# Substitutions at a minibinder interface with an oxidase-domain protein

The target is a pyridoxamine 5'-phosphate oxidase N-terminal domain-containing protein from the TACK group.

Target sequence: MNPRTDRFLKSQDHCRLATIDDNGFPHCVPVGFWFSGSLIYIPTNSKSVKARNLRRNKKCCVIVDLYKGGKGRGVMLQGTGKLAVGKEFLHAKNVVEQSTGWKLDRWEVGLARKDRVDTMILFKPTK

Starting minibinder, 91 residues: DEEVLRRAKAELVASDPDQVAYRLELKGRPVFLQIKLDKDGRASAARINYYDDDPPFAEIAARAAQAARENAEGMTEEDVVVLVARELLRN

Folding the sequences together gives this model.
Amino acid sequence: MNPRTDRFLKSQDHCRLATIDDNGFPHCVPVGFWFSGSLIYIPTNSKSVKARNLRRNKKCCVIVDLYKGGKGRGVMLQGTGKLAVGKEFLHAKNVVEQSTGWKLDRWEVGLARKDRVDTMILFKPTK
Amino acid sequence: DEEVLRRAKAELVASDPDQVAYRLELKGRPVFLQIKLDKDGRASAARINYYDDDPPFAEIAARAAQAARENAEGMTEEDVVVLVARELLRN
Repeated sequence: MNPRTDRFLKSQDHCRLATIDDNGFPHCVPVGFWFSGSLIYIPTNSKSVKARNLRRNKKCCVIVDLYKGGKGRGVMLQGTGKLAVGKEFLHAKNVVEQSTGWKLDRWEVGLARKDRVDTMILFKPTK
Repeated sequence: DEEVLRRAKAELVASDPDQVAYRLELKGRPVFLQIKLDKDGRASAARINYYDDDPPFAEIAARAAQAARENAEGMTEEDVVVLVARELLRN
């Protein structure tokens, strides 16, 4: 990944994630993300639509864009989304914490089980 | 504004010297605000986390996240929470 794209991704915290549903249609939603080590980390719940779609088909697309001061900039990345669960989820959380300094264990304080973050989408750009 | 915070059900859920976390509510679902604090107790960064794919929820949460990212630096902790709460409640 070139340094300019790397710097842009490090400066942003939101993107649009497009996944493929069971009918072959795109499903596209805004998500928060963390960029570290050439991967995009997207925290989610294992029962979300995006997680179900990726479980069936790992092909997905991320667009990160910014419109500010009358200028637009965007990066579109195609790749694969791997679902990290259990121990792999905890490892992914730790990688994000170490690289960014954010303390992610705060997400689970007072959460009902249905609202918990239990999955990290590991998006690997291929194009 | 206490009323805005009450309507958004803002609740401090973690406090460390260098960052704090709040839970807020949007349409009955949680939205999490994390704020990094500098040595003077002012916000140096803020991020919002949410996990619901429902388009009306996700769009409002994303809007609040953008407002926090663009405006939080230099604000007090309370002002950041009020900013986010207002964005979550804005029609």

The binder's strands lie against the target segment from T100 to L111, which offers aromatic W102 and W107 and basic K103 and R106. A binder loop and the following helix meet target D13, H14, P30 and K50.

All structures here are predicted, and every binding outcome is computed from them rather than measured. Each round modifies the baseline, the best design so far.

## 1. D18W/Y51N

Binder D18 forms a salt bridge with target K103, and binder Y51 rests against target P43 and V117. Introducing D18W/Y51N is predicted to lower binding. W18 finds no stable partner and N51 only grazes target D115, so either loss could be responsible.

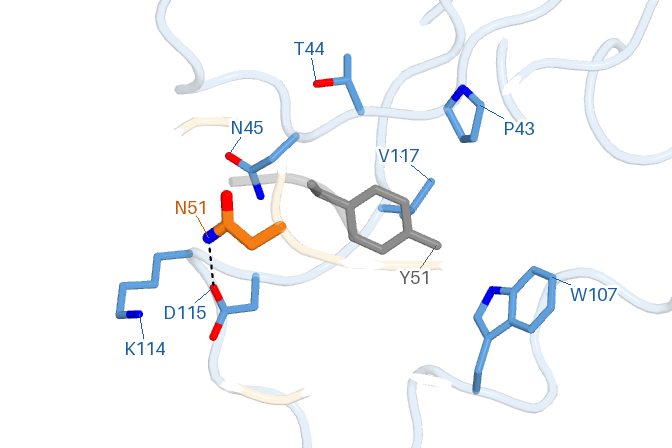
Y51N near target P43, D115 and V117, with the old side chain gray, the new one orange and target residues blue. Dashes in these pictures mark polar contacts in a single prediction; some don't hold up in repeat predictions, and the text doesn't count them.

## 2. V13I/R47K/Y50L

Binder V13 touches target V109, R47 reaches target D13, F33, W34 and W102, and Y50 hydrogen-bonds to target H14 and P30. Predicted engagement by this variant is about unchanged, and the baseline stays. I13 loses its contact, but K47 keeps the hydrogen bond to the target F33 backbone and L50 meets target P30 and V31. Lysine appears to cover much of arginine's role.

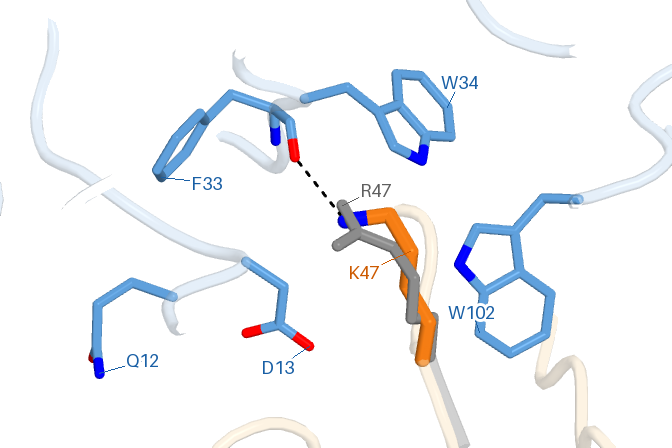
R47K beside target D13, F33, W34 and W102.

## 3. D18A/R29F/A65L/R69H

Binder D18 and R69 pair with target K103 and D13, respectively. A65 grazes target D13 and H14, while R29 has no regular partner. With these substitutions, the binder is expected to bind far less readily. No reliable pose emerges, so blaming the removed charges is only a conjecture.

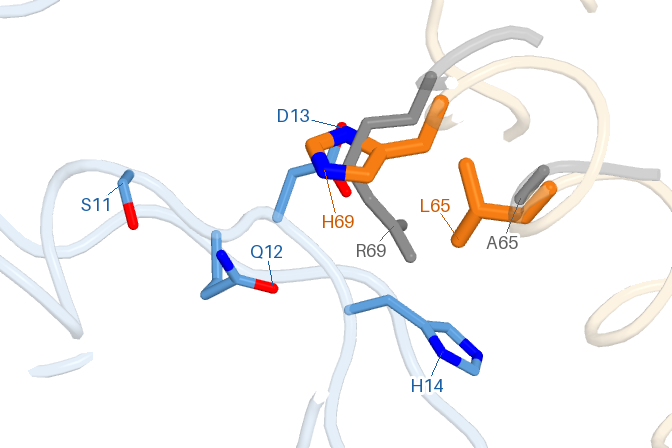
R69H and A65L near target D13 and H14.

## 4. K36M/R47L

Binder K36 and R47 both touch target W102 and hydrogen-bond to the target backbone, at T100 and F33 respectively. The binder with K36M/R47L is a far weaker predicted hit than the baseline. Its placement is uncertain, but neither new side chain can donate those hydrogen bonds, a plausible cause.

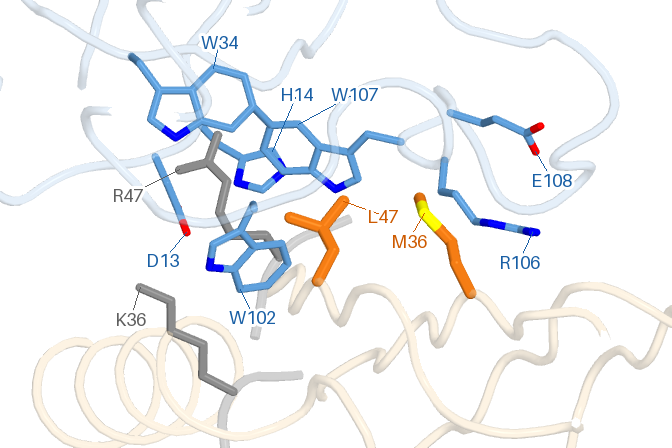
R47L and K36M with target D13, W34 and W102.

## 5. R23K/A45I/D53L/A65V

Binder R23 bonds to the target V109 backbone, A45 touches target W102, and A65 grazes target D13 and H14. Binder D53 pairs with target K50 and bonds to the nearby backbone. The computed effect is lower affinity. The model yields no dependable pose, though leucine cannot reproduce the polar interactions of D53.

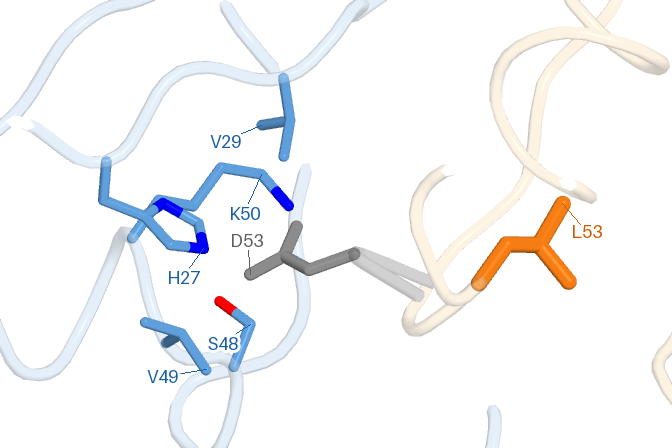
D53L, laid onto the earlier design's pose, near target H27, V49 and K50.

## 6. F32P/Q34G/Q66I/R90S

Binder F32 lies against target L111, and Q34 contacts target W102, K103 and W107. Q66 and R90 make no lasting contact. Relative to the baseline, the set greatly raises predicted affinity and is carried forward.

P32 and the unchanged R47 now meet target W107, I66 meets target H14, and G34 gives up the glutamine's hydrogen bonds. Smaller residues at 32 and 34 may let the tryptophan settle against the sheet, although no substitution is tested alone.

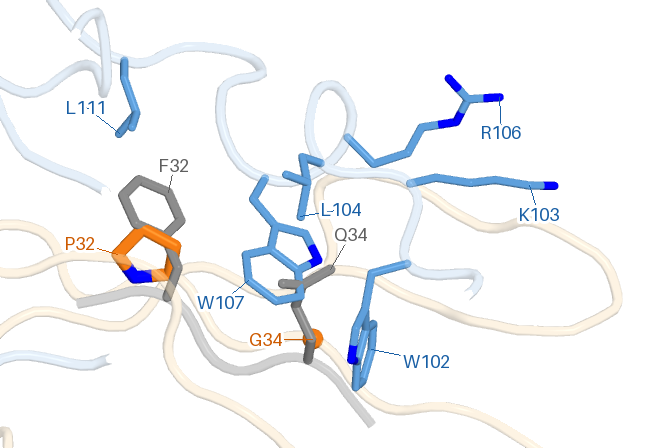
Q34G and F32P facing target W102, W107 and L111.

## 7. G34M/R47Y

Binder G34 skims target W102 and W107, while R47 touches both and bonds to the target F33 backbone. Introducing G34M/R47Y is predicted to lower binding sharply. Both new side chains contact the tryptophans, but the backbone bond disappears. Added bulk, lost polar chemistry or both may account for the drop.

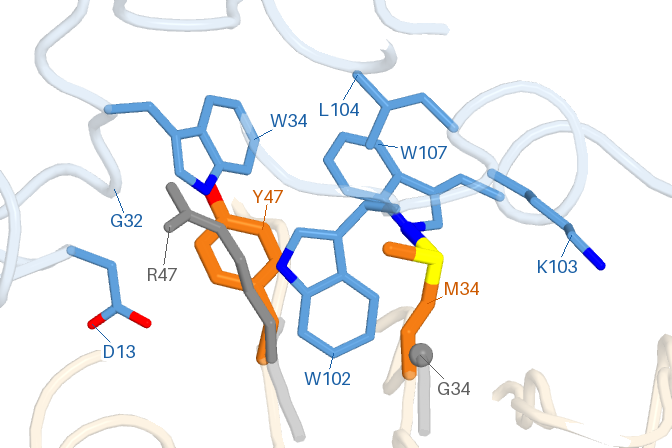
R47Y and G34M among target W34, W102 and W107.

## 8. P32F/N49R

Binder P32 and N49 both rest on target W107. Modelled engagement falls steeply. F32 reaches target L111 and R49 forms a salt bridge with target E108, while binder V13 and P30 lose contacts. The gains do not explain the result; the phenyl ring may displace neighbouring parts of the sheet.

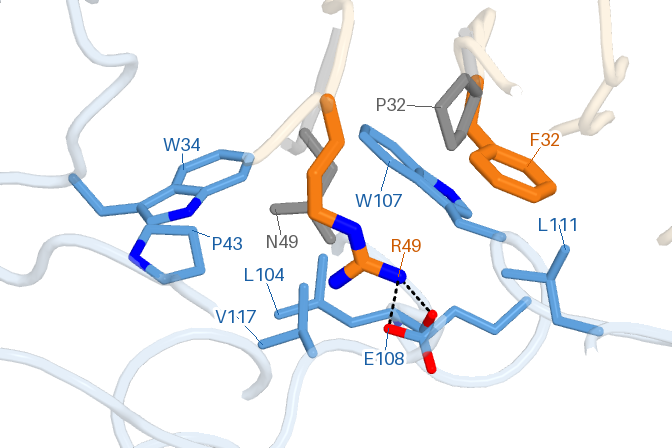
N49R and P32F near target W107, E108 and L111.

## 9. R23F/P32V

Binder R23 bonds to the target V109 backbone, and P32 sits against target W107. So altered, the binder is expected to bind much less readily. F23 loses the hydrogen bond. V32 adds contacts with target G110 and L111, but binder V13, A21 and E59 lose interactions, suggesting a shifted fit.

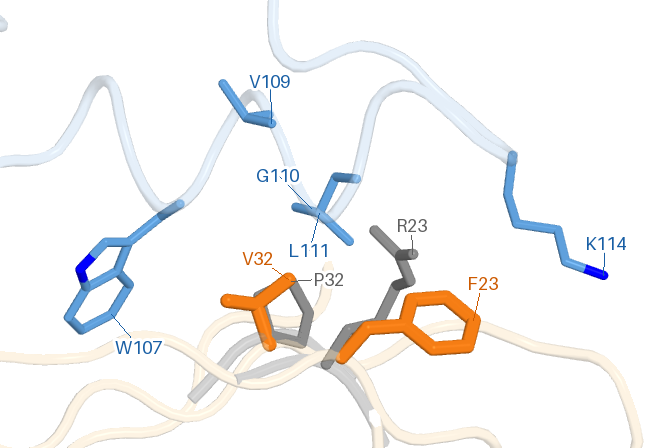
P32V and R23F beside target W107, V109, G110 and L111.

## 10. R47M/Y50H/A58Y/A62S

Binder R47 spans target D13 and the tryptophans, Y50 brushes target P43, and A58 and A62 lie on target P30. This variant is a weaker predicted hit than the baseline. Y58 gains a hydrogen bond to the target P30 backbone and S62 stays in contact, but M47 and H50 are largely disengaged. Losing the R47 network is a likely cost.

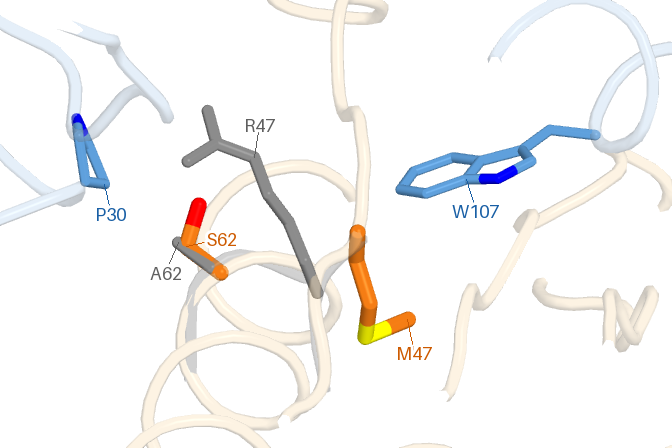
R47M and A62S with target P30 and W107, the old binder laid onto the new pose.

## 11. N49L/Y50I/Y51D

In the binder loop, N49 touches target W107, Y50 brushes target P43, and Y51 has no stable partner. The computed effect on affinity is about neutral, so the baseline stays.

L49 meets target W107 and V117. I50 nestles against target H14, P30 and V31, with a backbone hydrogen bond to target G32. D51 bonds to target T44 and N45 and pairs with target K50. These contacts leave the lack of improvement unexplained.

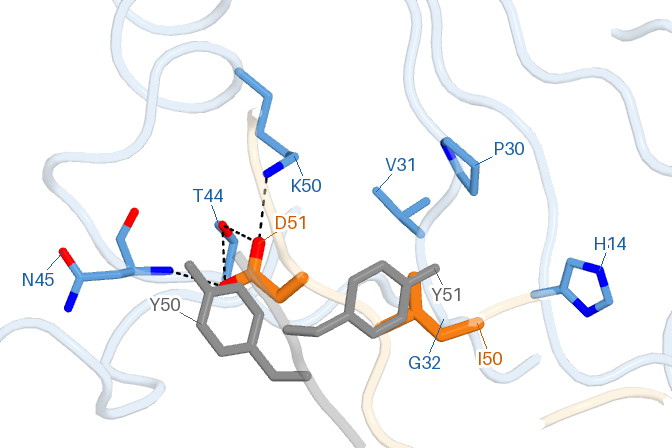
Y51D and Y50I near target P30, G32, T44 and K50.

## 12. G34Q/N49Q

Binder G34 skims target W102 and W107, and N49 touches the latter. Against the baseline, G34Q/N49Q greatly lowers predicted affinity. Q34 recovers its original hydrogen bonds and Q49 stays on target W107, but binder R47 loses its bond to target F33, and E59 its salt bridge to target R16. A side chain at 34 may disturb more than it contributes.

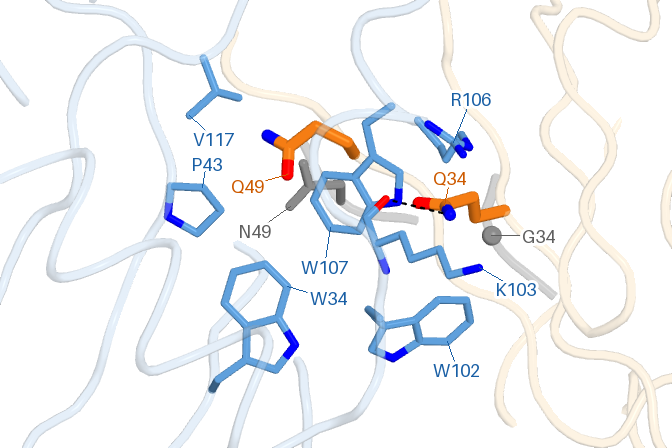
N49Q and G34Q around target W102, K103 and W107.

## 13. A46W/Y50L/E59K/E70D

Binder E59 pairs with target R16 and touches target P30, whereas A46, Y50 and E70 make only glancing contacts. Introducing this set is predicted to lower binding. None of the new residues engages firmly, and binder R69 loses target D13. Reversing the charge opposite target R16 plausibly contributes.

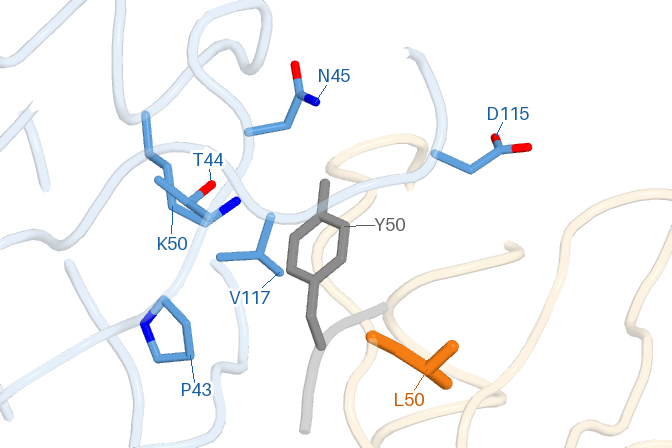
Y50L near target P43, T44 and N45.

## 14. I35V/Y50I/Y51D

Binder I35 grazes target W102, Y50 grazes target P43, and Y51 lacks a steady partner. Predicted engagement strengthens, and the variant becomes the baseline.

V35 remains peripheral, while I50 and D51 repeat their round 11 contacts. The pair probably helps by matching a nonpolar patch and a polar, positively charged one. The difference from round 11 could reflect keeping N49 or adding I35V.

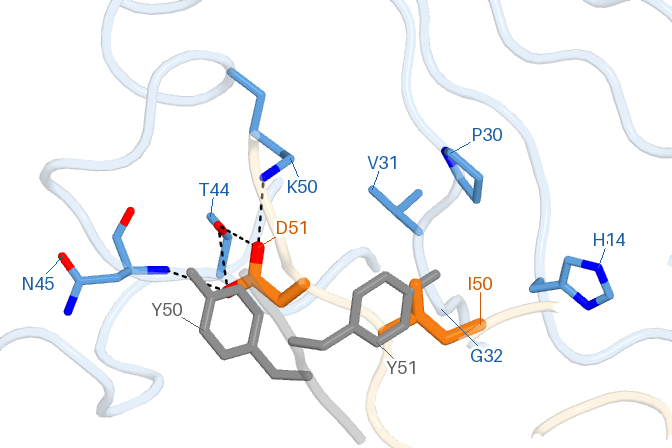
Y51D and Y50I with target H14, V31, T44, N45 and K50.

## 15. N49R/I66L

Binder N49 touches target W107, and I66 touches target H14. Carrying N49R/I66L, the binder is expected to bind more readily, and both substitutions are kept.

R49 lies along target W107 and V117 and pairs with target E108, while binder L66 makes only light contact. The salt bridge is the likelier benefit. It also forms in round 8, which suggests that P32F or the earlier loop sequence lies behind that loss.

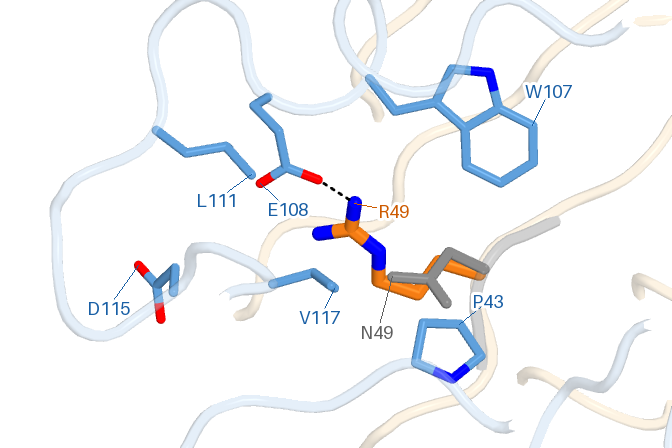
N49R beside target W107, E108 and V117.

## 16. Q19D/R23S/G34M

Binder Q19 bonds to the target backbone at G101 and K103, R23 does so at V109, and G34 skims the target tryptophans. Relative to the baseline, predicted affinity drops sharply. D19 pairs with target K103 and R106, and M34 contacts target W102, R106 and W107, but S23 disengages. The new contacts apparently cannot offset the lost backbone bonds, the bulk at 34, or both.

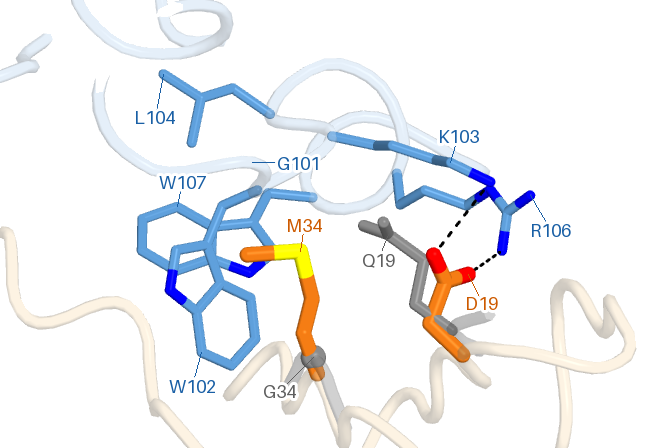
Q19D and G34M near target W102, K103, R106 and W107.

## The final design and what the target favors

The best design comes from round 15 and carries F32P/Q34G/I35V/N49R/Y50I/Y51D/Q66L/R90S. Its predicted binding is far better than at the start, and its interface is modelled with confidence.

Final sequence: DEEVLRRAKAELVASDPDQVAYRLELKGRPVPLGVKLDKDGRASAARIRIDDDDPPFAEIAARAALAARENAEGMTEEDVVVLVARELLSN

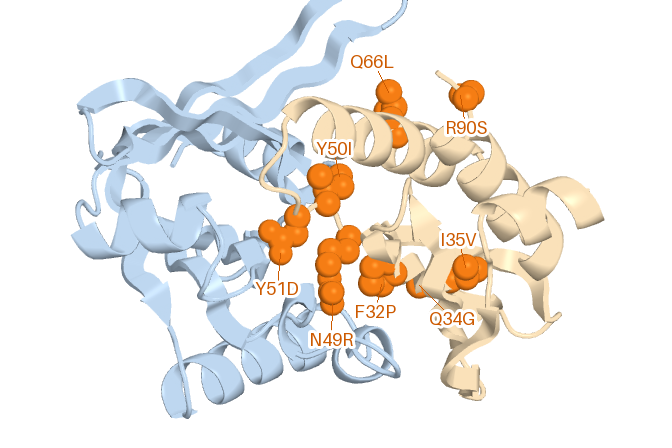
The final complex, with the target pale blue, the binder pale orange and side chains that differ from the start as orange spheres.

The predictions favor a compact binder surface opposite target W102 and W107, with proline at 32 and glycine at 34. Binder position 47 suits a long, positive hydrogen-bond donor: arginine, or lysine in the starting context. In the loop, they favor arginine at 49 for target E108, isoleucine at 50 for target P30 and V31, and aspartates at 51 and 53 for target K50.

They also favor keeping binder Q19, R23 and K36, which bond to the target backbone, and D18, E59 and R69, which complement target K103, R16 and D13. Because substitutions come in groups, each of these preferences is an inference. The changes to avoid appear to be larger residues at 32 or 34, an uncharged residue at 47, and removal of established polar interactions, even where the replacement makes new contacts.